The target is an acyl carrier protein from a Planctomycetota bacterium.

Target sequence: MGIPTINQRVTAAIAEEFELDSAQITPDARLIEDLGLDSLDSVDLIAALEREFKVKCPEAEARNLRTVGEIFEFVAQLQPA

Starting antibody Fv, numbered sequentially along each chain: VH: QVQLVQSGAEVKKPGSSVKVSCKASGGLFSIFLISWVRQAPGQGLEWMGWIRVFDSETNYAQKFQGRVIITADESSNTAYMELNSLKSEDTAVYYCAKKDFYDPYSDDYTPSSPLAIWGQGTMVTVSS VL: DIVLTQTPLSLPVSLGDQASISCRSSQSLLHSDGNTYLHWYLQKPGQSPKLLIYKVSNRASGVPDRFSGSGSGTDFTLKISRVEAEDLGVYFCSQTLRYYRATFGAGTKLELK

Co-folded model of the target and the binder:
Amino acid sequence: MGIPTINQRVTAAIAEEFELDSAQITPDARLIEDLGLDSLDSVDLIAALEREFKVKCPEAEARNLRTVGEIFEFVAQLQPA
Amino acid sequence: QVQLVQSGAEVKKPGSSVKVSCKASGGLFSIFLISWVRQAPGQGLEWMGWIRVFDSETNYAQKFQGRVIITADESSNTAYMELNSLKSEDTAVYYCAKKDFYDPYSDDYTPSSPLAIWGQGTMVTVSS
Amino acid sequence: DIVLTQTPLSLPVSLGDQASISCRSSQSLLHSDGNTYLHWYLQKPGQSPKLLIYKVSNRASGVPDRFSGSGSGTDFTLKISRVEAEDLGVYFCSQTLRYYRATFGAGTKLELK
Repeated sequence: MGIPTINQRVTAAIAEEFELDSAQITPDARLIEDLGLDSLDSVDLIAALEREFKVKCPEAEARNLRTVGEIFEFVAQLQPA
Repeated sequence: QVQLVQSGAEVKKPGSSVKVSCKASGGLFSIFLISWVRQAPGQGLEWMGWIRVFDSETNYAQKFQGRVIITADESSNTAYMELNSLKSEDTAVYYCAKKDFYDPYSDDYTPSSPLAIWGQGTMVTVSS
Repeated sequence: DIVLTQTPLSLPVSLGDQASISCRSSQSLLHSDGNTYLHWYLQKPGQSPKLLIYKVSNRASGVPDRFSGSGSGTDFTLKISRVEAEDLGVYFCSQTLRYYRATFGAGTKLELK
């Protein structure tokens, strides 16, 4: 019906890319400690987000992200005007 | 909880410059979008521009283009607004403010969110 | 630019009165995502603006339910059902339809008679 939310799109992209249960992917979830992602996974995360949102993610800044909530906020500000 | 704390009041002469600081605490500063808004005495609010911290992209209101420089320093979690060639009309309180991209009503994030978090303001007085 | 016109510019009240403030936009604030990006702020003397209502009718955290917002398209209203002393100050409407640039109404001063 409506356009999927940023939360839904990010959650689906992460869940599909890393074969995670969507229930694990909450705003407070820590990428490393809670979701088990490592430094190699950050490359795949960036690529998945770029594919989903049709944007270029600044790699250096994306590596500062520690939680899913930070990903949501980061993606929100990358949206075109 | 994000807080914005600004530098203290300044008195300046016409033709000089002022640089106001805005230190952030809480959250991840590198993904903030910091806006600057001013208010002349007894007047309304006037948007000046913003900076997206992670790539330093800026956007300035046409009125201030060429006179305003907005910057950010990730190492100190501080944004700055510099206004050059000051005139008496630039006497105002200068605010930094941040969007809160999260909307608790819809439980989602949106780029069109309002300015929800404001610094305390910095009075800049320009007098001869 | 999108111009916001507030009326009245000054609204004298007695405590306990109902107050109503109007904001009219030069163009529709309805976004293609179905949301309307019209917001209300209160600025008390000597303080920074504080967000009261966002997206027409949603109260920000900690805002009492005596504040309500309504409207659509270009015409919007902020109502205060029973004015209290802490409600005195200047009310601004603001729009964020264009992501880059907020604009603000000129303000409505809510003050005691």

All structures and effects described here come from computer prediction rather than measurement, so real binding may differ.

## Mutant 1: heavy L28I

Heavy L28, in CDR-H1, rests against target N64, L65 and E70. Swapping it for isoleucine is predicted to impair binding, and the model cannot place the mutant with confidence. The two residues are the same size, so shape is the likely problem: isoleucine branches closer to the backbone.

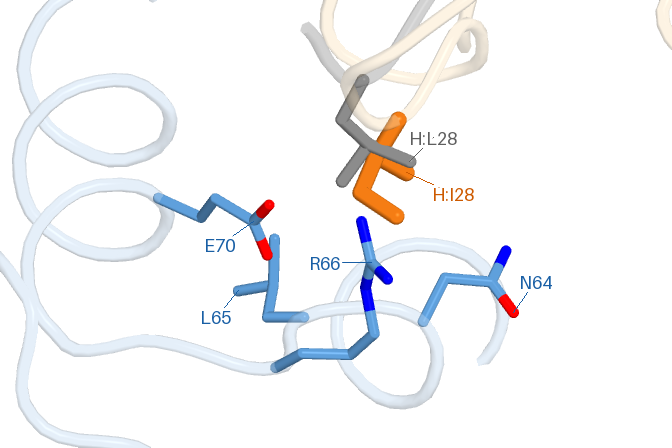
Heavy L28I beside target N64, L65 and E70, with the old side chain gray, the new one orange and the target's residues blue. Each close-up shows one of several predicted models, with close polar atoms joined by dashes; only those that persist from model to model count as bonds in the text.

## Mutant 2: heavy L33K, heavy F54H and light Y99H

Heavy L33 only grazes target Q77, while heavy F54, in CDR-H2, lies against P58, E61, F74, Q77 and L78. Light Y99, in CDR-L3, hydrogen bonds to the backbone of target Q77 and touches A81.

Predicted binding is weaker, with no reliable pose. A polar histidine may suit F54's largely hydrophobic patch poorly, but any of the three edits could be responsible.

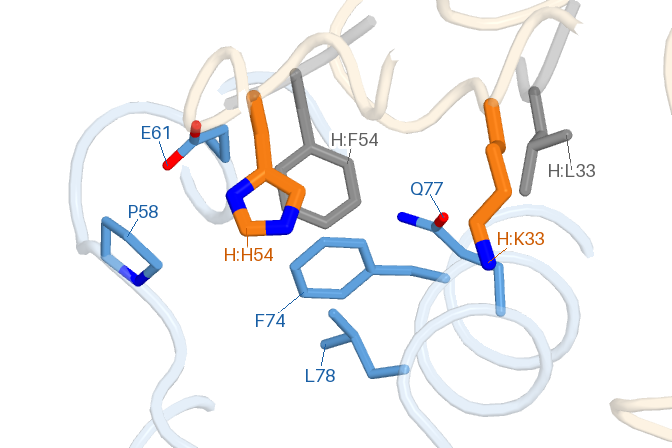
Heavy F54H and L33K with target P58, E61, F74, Q77 and L78.

## Mutant 3: heavy F54K and K98H

Lysine replaces the heavy F54 ring on the patch around target F74. Histidine replaces heavy K98, in CDR-H3, which forms a salt bridge with target E73.

The pair is expected to hurt badly, and the pose is uncertain. One edit puts a charge on a greasy surface and the other largely removes a paired charge, so both may contribute.

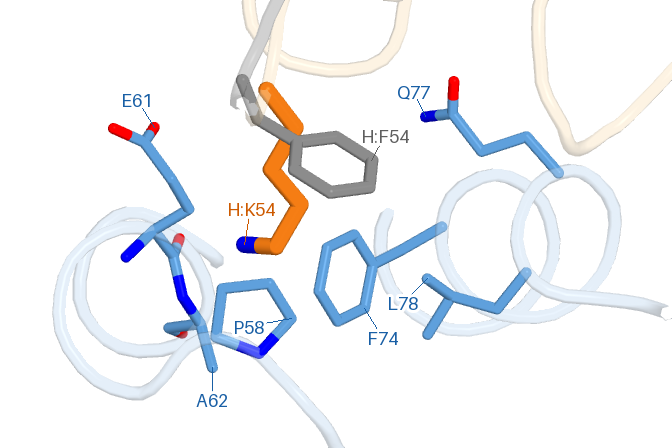
Heavy F54K laid onto the earlier design's pose, near target P58, F74 and L78.

## Mutant 4: light Y99N

Light Y99, which contacts target Q77 and A81, now changes alone. Asparagine is predicted to improve binding, making this the best design so far.

Light N99 forms a backbone-to-backbone hydrogen bond with target A81, and heavy P111 gains a contact with the same residue. The smaller side chain may let the target's C-terminus settle closer.

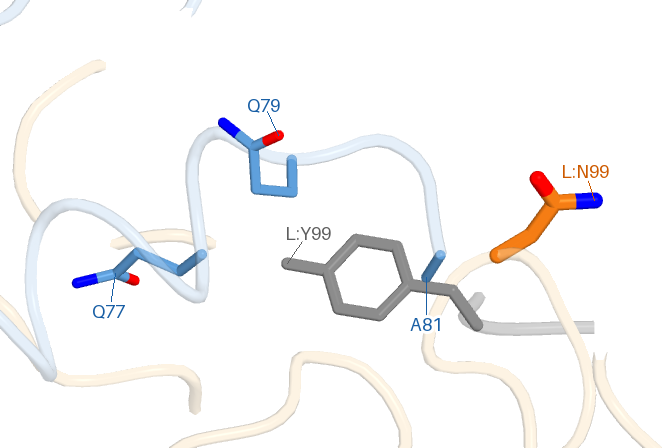
Light Y99N with target Q77, Q79 and A81.

## Mutant 5: heavy I31N

Heavy I31, in CDR-H1, packs against target L65, E70, E73 and F74, and its backbone hydrogen bonds to Q77. With asparagine here, predicted binding is much weaker.

No dependable pose emerges. In this setting, the polar side chain apparently cannot make up for the lost hydrophobic packing.

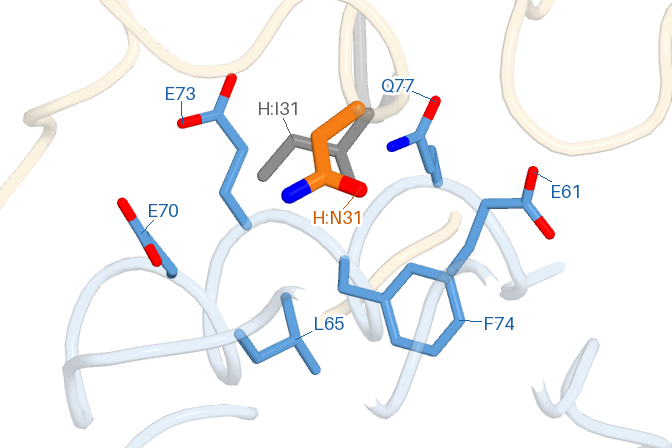
Heavy I31N laid onto the earlier design's pose, among target L65, E70, E73 and F74.

## Mutant 6: heavy L28V

Valine shortens heavy L28, the residue lying across target N64, L65 and E70. The edit is expected to hurt.

Only the contact with target E70 survives. Valine, like isoleucine, branches next to the backbone, which suggests that this spot favors leucine's reach and shape.

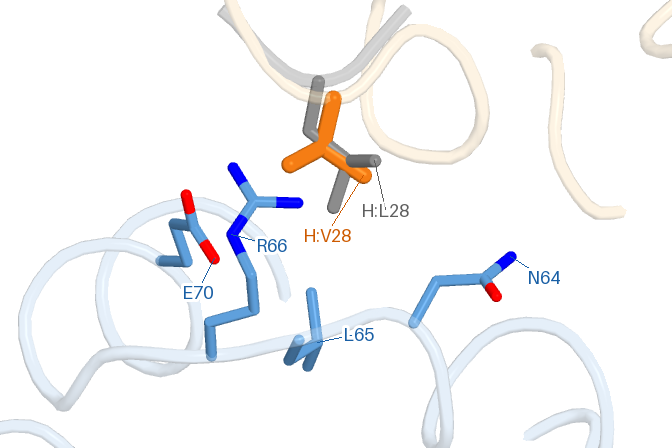
Heavy L28V with target N64, L65 and E70.

## Mutant 7: light Y100F

Light Y100, in CDR-L3, hydrogen bonds to the backbone of target Q77 and Q79 and leans on Q77 and A81. Removing its hydroxyl is predicted to improve binding, and the edit joins light Y99N in the best design so far.

Light F100 keeps only the packing against target Q77, so the contacts do not explain the gain. Perhaps the hydroxyl's bonds did not repay the cost of pulling it out of water.

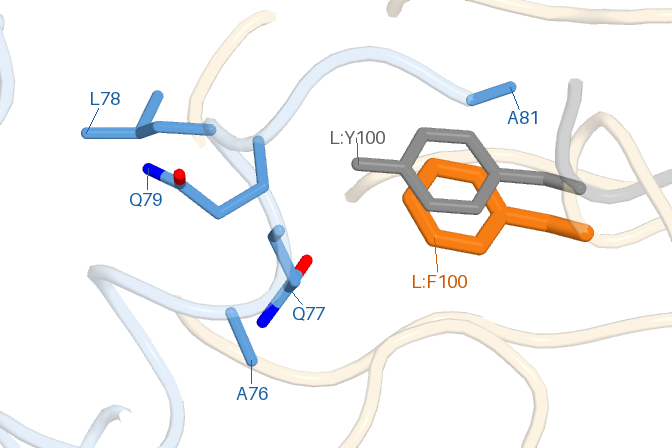
Light Y100F with target Q77, Q79 and A81.

## Mutant 8: heavy I31N

The same CDR-H1 edit returns, now with light F100 in place. Heavy I31 still covers target L65, E70, E73 and F74.

Again the edit is predicted to impair binding severely, leaving the pose unresolved. The light chain change evidently does not offset the loss of isoleucine.

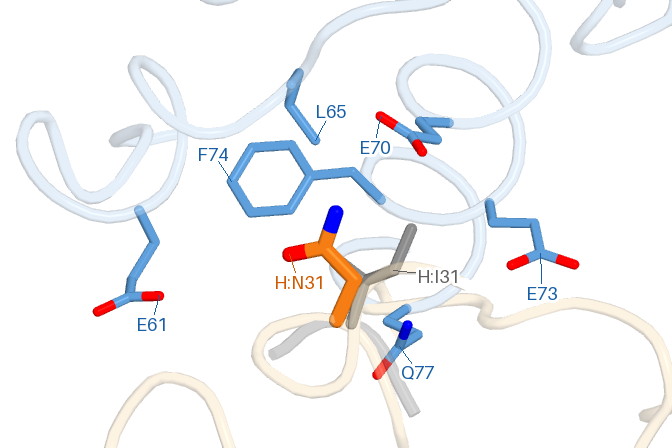
Heavy I31N laid onto the earlier design's pose, near target L65, E70 and F74.

## Mutant 9: heavy F101L, heavy Y109Q and light N99S

Two CDR-H3 rings change together: heavy F101 sits on target E73, A76 and Q77, and heavy Y109 on N7, F72 and E73. Light N99 by now only brushes target A81. Predicted binding is far weaker for this mutant.

Heavy L101 reaches only target E73, heavy Q109 loses E73, and light S99 remains marginal. Heavy F54 and light F100 also lose their hold on target Q77. Removing two broad rings probably loosens the interface, though the edits' effects cannot be separated.

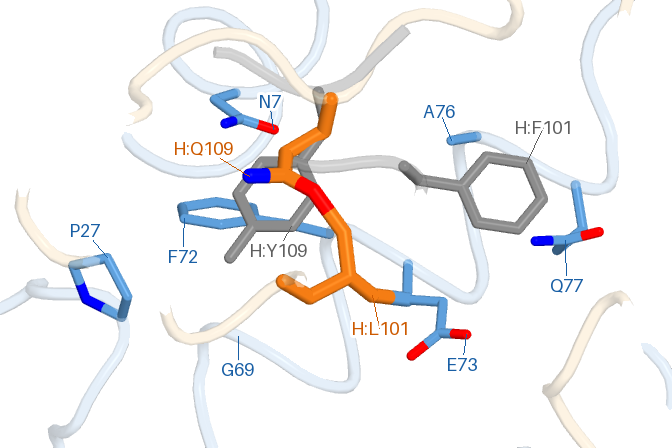
Heavy Y109Q and F101L with target N7, F72, E73, A76 and Q77.

## Mutant 10: heavy I31N, D108Q and S113G

Heavy I31, still on the patch around target L65 and F74, changes along with two CDR-H3 residues. Heavy D108 touches target T5 and hydrogen bonds to the backbone of N7, while heavy S113 has no steady contact. Together the edits are expected to help, and all three enter the best design so far.

Heavy N31 hydrogen bonds to the backbone of target E70 and keeps the contacts with F74 and Q77. Heavy Q108 hydrogen bonds to target T5 and packs against T5 and N7. Heavy Y109 gains a backbone hydrogen bond to target N7 and a contact with G69, while heavy G113 stays clear of the target.

Since I31N fared badly alone, context matters. A neutral glutamine and a flexible glycine may seat CDR-H3 in a way that accommodates the asparagine.

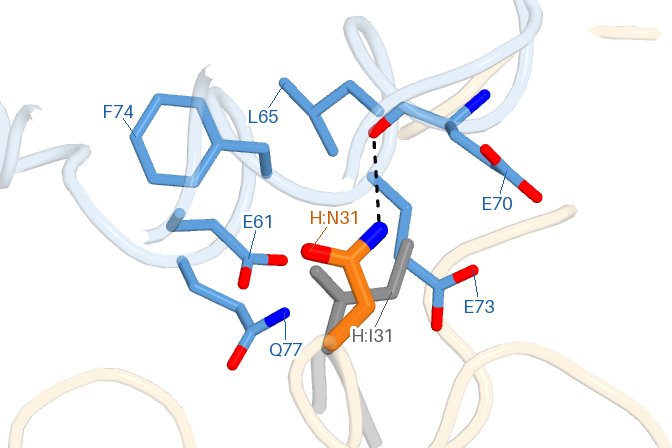
Heavy I31N with target E70, F74 and Q77.

## Mutant 11: heavy E57K

Heavy E57, in CDR-H2, has no lasting contact with the target. Reversing its charge leaves predicted binding about the same, and the edit is not kept.

The lysine finds no partner either. Although the target is acidic, a positive charge this far away seems to matter little.

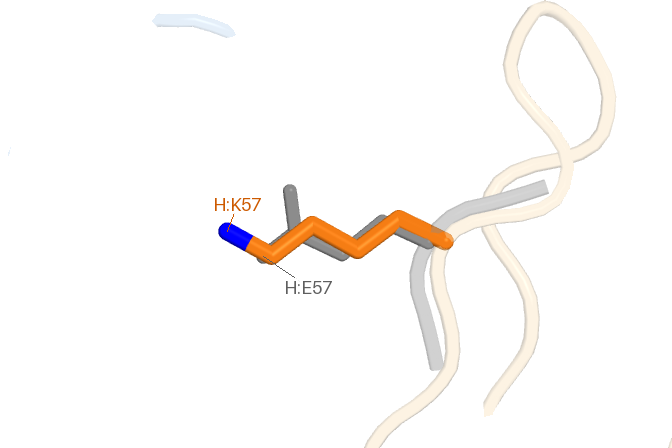
Heavy E57K, with no target residue close enough to be drawn.

## Mutant 12: light F100L

Light F100 rests its ring on target Q77. Leucine in its place is expected to hurt a great deal, and the model settles on no clear pose. A flat aromatic face probably supports the glutamine in a way that a smaller, branched side chain cannot.

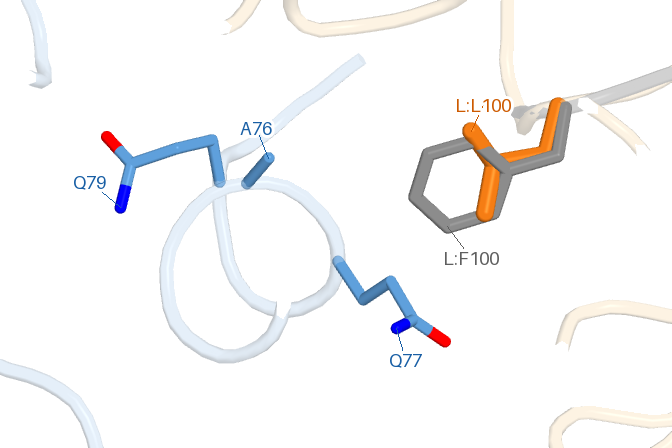
Light F100L laid onto the earlier design's pose, near target A76, Q77 and Q79.

## Mutant 13: heavy F101R

Heavy F101 spans target E73, A76 and Q77. Arginine here is predicted to impair binding sharply.

Heavy R101 touches the same residues and forms a salt bridge with target E73, which heavy N31 now also touches. However, heavy K98 loses its own bridge to E73. The arginine seems merely to displace an existing charge pair while giving up the ring.

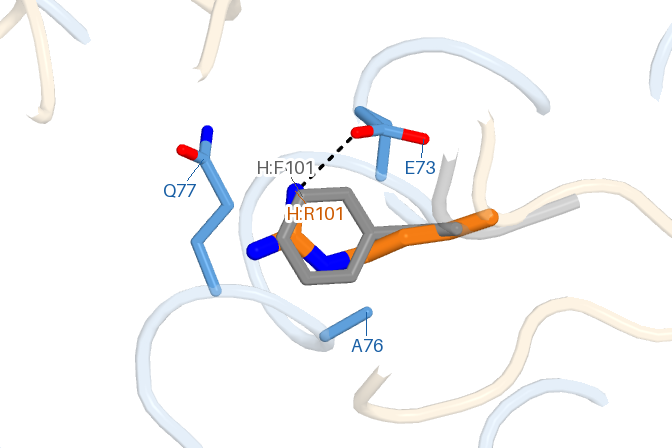
Heavy F101R with target E73, A76 and Q77.

## Mutant 14: heavy D100S and Y105E

Heavy D100 and Y105 lie in CDR-H3, and neither contacts the target consistently. With both changed, predicted binding is stronger, and this becomes the best design so far.

The new residues also stay off the target, but heavy N31 gains a backbone hydrogen bond to target E61. The effect is presumably indirect, perhaps through loop shape, and cannot be assigned to either edit.

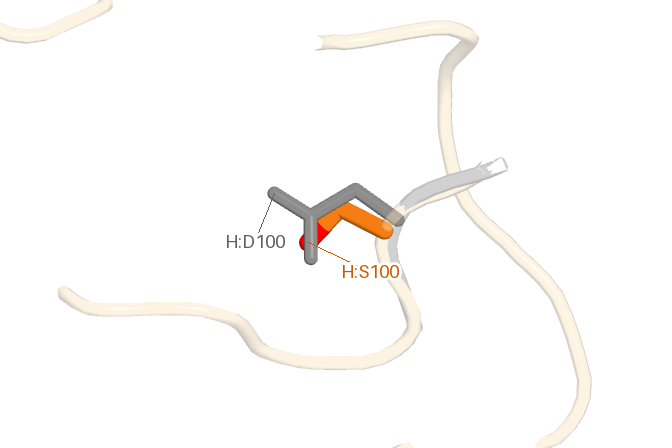
Heavy D100S, with no target residue near enough to be drawn.

## Mutant 15: heavy N31I and E105D

Heavy N31 now hydrogen bonds with target E61, E70 and Q77 and touches F74. It reverts to isoleucine, while heavy E105, which has no steady contact, is shortened. The combination is expected to hurt.

Heavy I31 recovers its original packing but loses the bonds to target E61 and E70, and heavy S30 loses one to N64. Heavy D105 remains off the target, so the lost bonds are the more visible explanation.

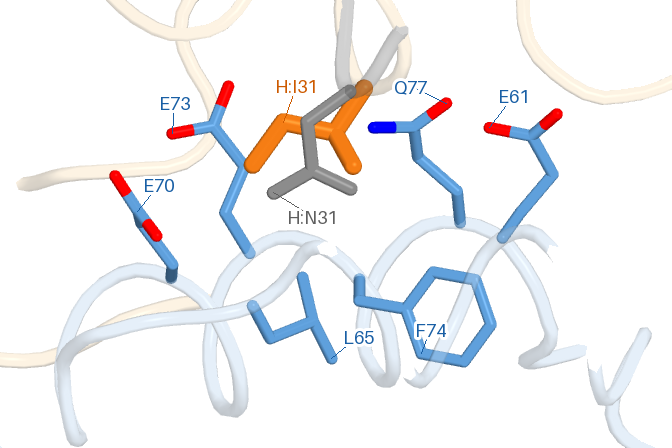
Heavy N31I with target E61, L65, E70 and F74.

## Mutant 16: heavy N31I and light F100W

Here heavy N31, with its bonds to target E61, E70 and Q77, reverts alongside an enlargement of light F100, which lies on Q77. Predicted binding is weaker.

Heavy I31 packs against target E70, E73 and F74, and light W100 reaches Q77 and A81. Meanwhile, heavy S30 loses its bond to target N64, heavy R52 its packing on Q77, and heavy F101 its contact with E73. Tryptophan may crowd its neighbors, but the reversion alone could explain the drop.

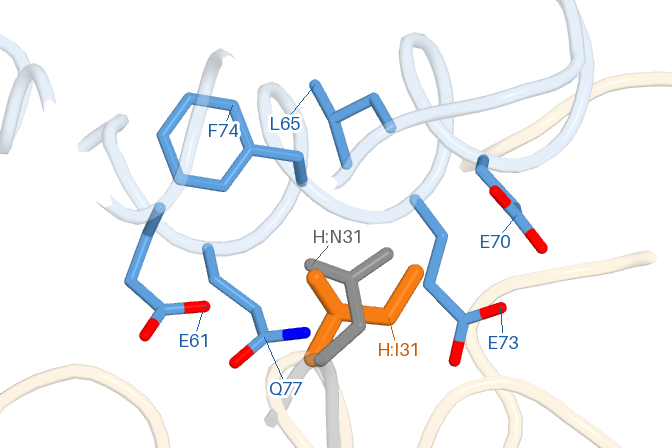
Heavy N31I with target E70, E73, F74 and Q77.

## Mutant 17: heavy N31I

This mutant changes only heavy N31, the partner of target E61, E70, F74 and Q77. By itself, the reversion is predicted to impair binding.

Heavy I31 packs against target E70, E73 and F74 and keeps the backbone bond to Q77. The bonds to E61 and E70 disappear, as does heavy S30's bond to N64. With the edited CDR-H3, this hydrogen bond network appears to outweigh hydrophobic packing, reversing the earlier preference.

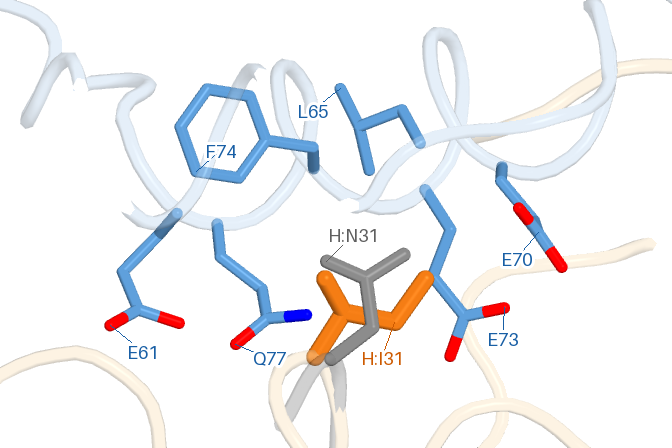
Heavy N31I with target E61, E70, E73 and F74.

## Mutant 18: heavy Y109L

Heavy Y109 lies across target G69, F72 and E73, with a backbone hydrogen bond to N7. Leucine is expected to hurt.

Heavy L109 touches target I6, N7, F72 and A76, and heavy Y102 picks up contacts with P27, F72 and E73. Heavy Q108, though, loses its grip on target T5 and N7. The loop appears to rearrange without the tyrosine, and the new contacts do not compensate.

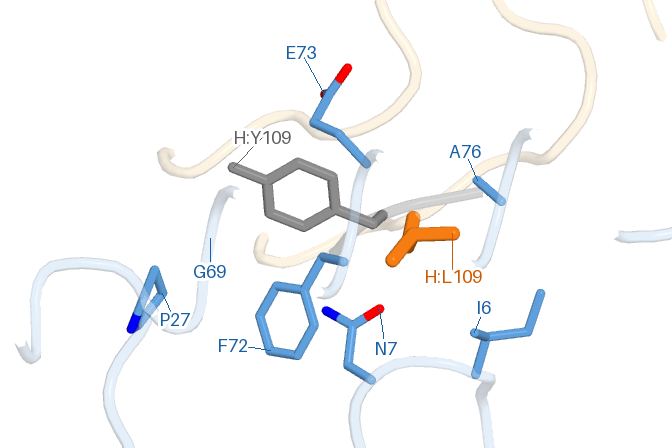
Heavy Y109L with target I6, N7, F72 and A76.

## What this target wants

The best design overall is mutant 14, carrying heavy I31N, D100S, Y105E, D108Q and S113G with light Y99N and Y100F. Its predicted binding is much stronger than the starting design's, and its interface is modelled with confidence.

Final sequence: VH: QVQLVQSGAEVKKPGSSVKVSCKASGGLFSNFLISWVRQAPGQGLEWMGWIRVFDSETNYAQKFQGRVIITADESSNTAYMELNSLKSEDTAVYYCAKKSFYDPESDQYTPSGPLAIWGQGTMVTVSS VL: DIVLTQTPLSLPVSLGDQASISCRSSQSLLHSDGNTYLHWYLQKPGQSPKLLIYKVSNRASGVPDRFSGSGSGTDFTLKISRVEAEDLGVYFCSQTLRNFRATFGAGTKLELK

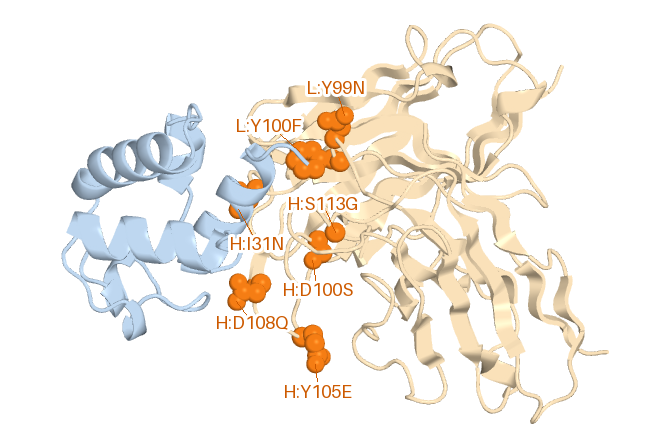
The final complex, with the target pale blue, the binder pale orange and side chains that differ from the start as orange spheres.

The predictions favor aromatic rings around the target's C-terminal helix. Heavy F54 covers the patch at target F74 and L78, heavy F101 and Y109 cover F72, E73 and A76, and light F100 rests on Q77, which heavy R52 also holds. Target E73 pairs with heavy K98.

At the edges, the predictions favor leucine at heavy 28 and neutral polar side chains at heavy 30, 31 and 108, reaching target E61, N64, E70 and T5. Asparagine at heavy 31 is favored only once CDR-H3 has been edited. At light 99, asparagine is preferred to the bulky tyrosine.

They weigh against replacing the central rings with smaller or charged residues, branching near the backbone at heavy 28, and adding a rival for the salt bridge to target E73.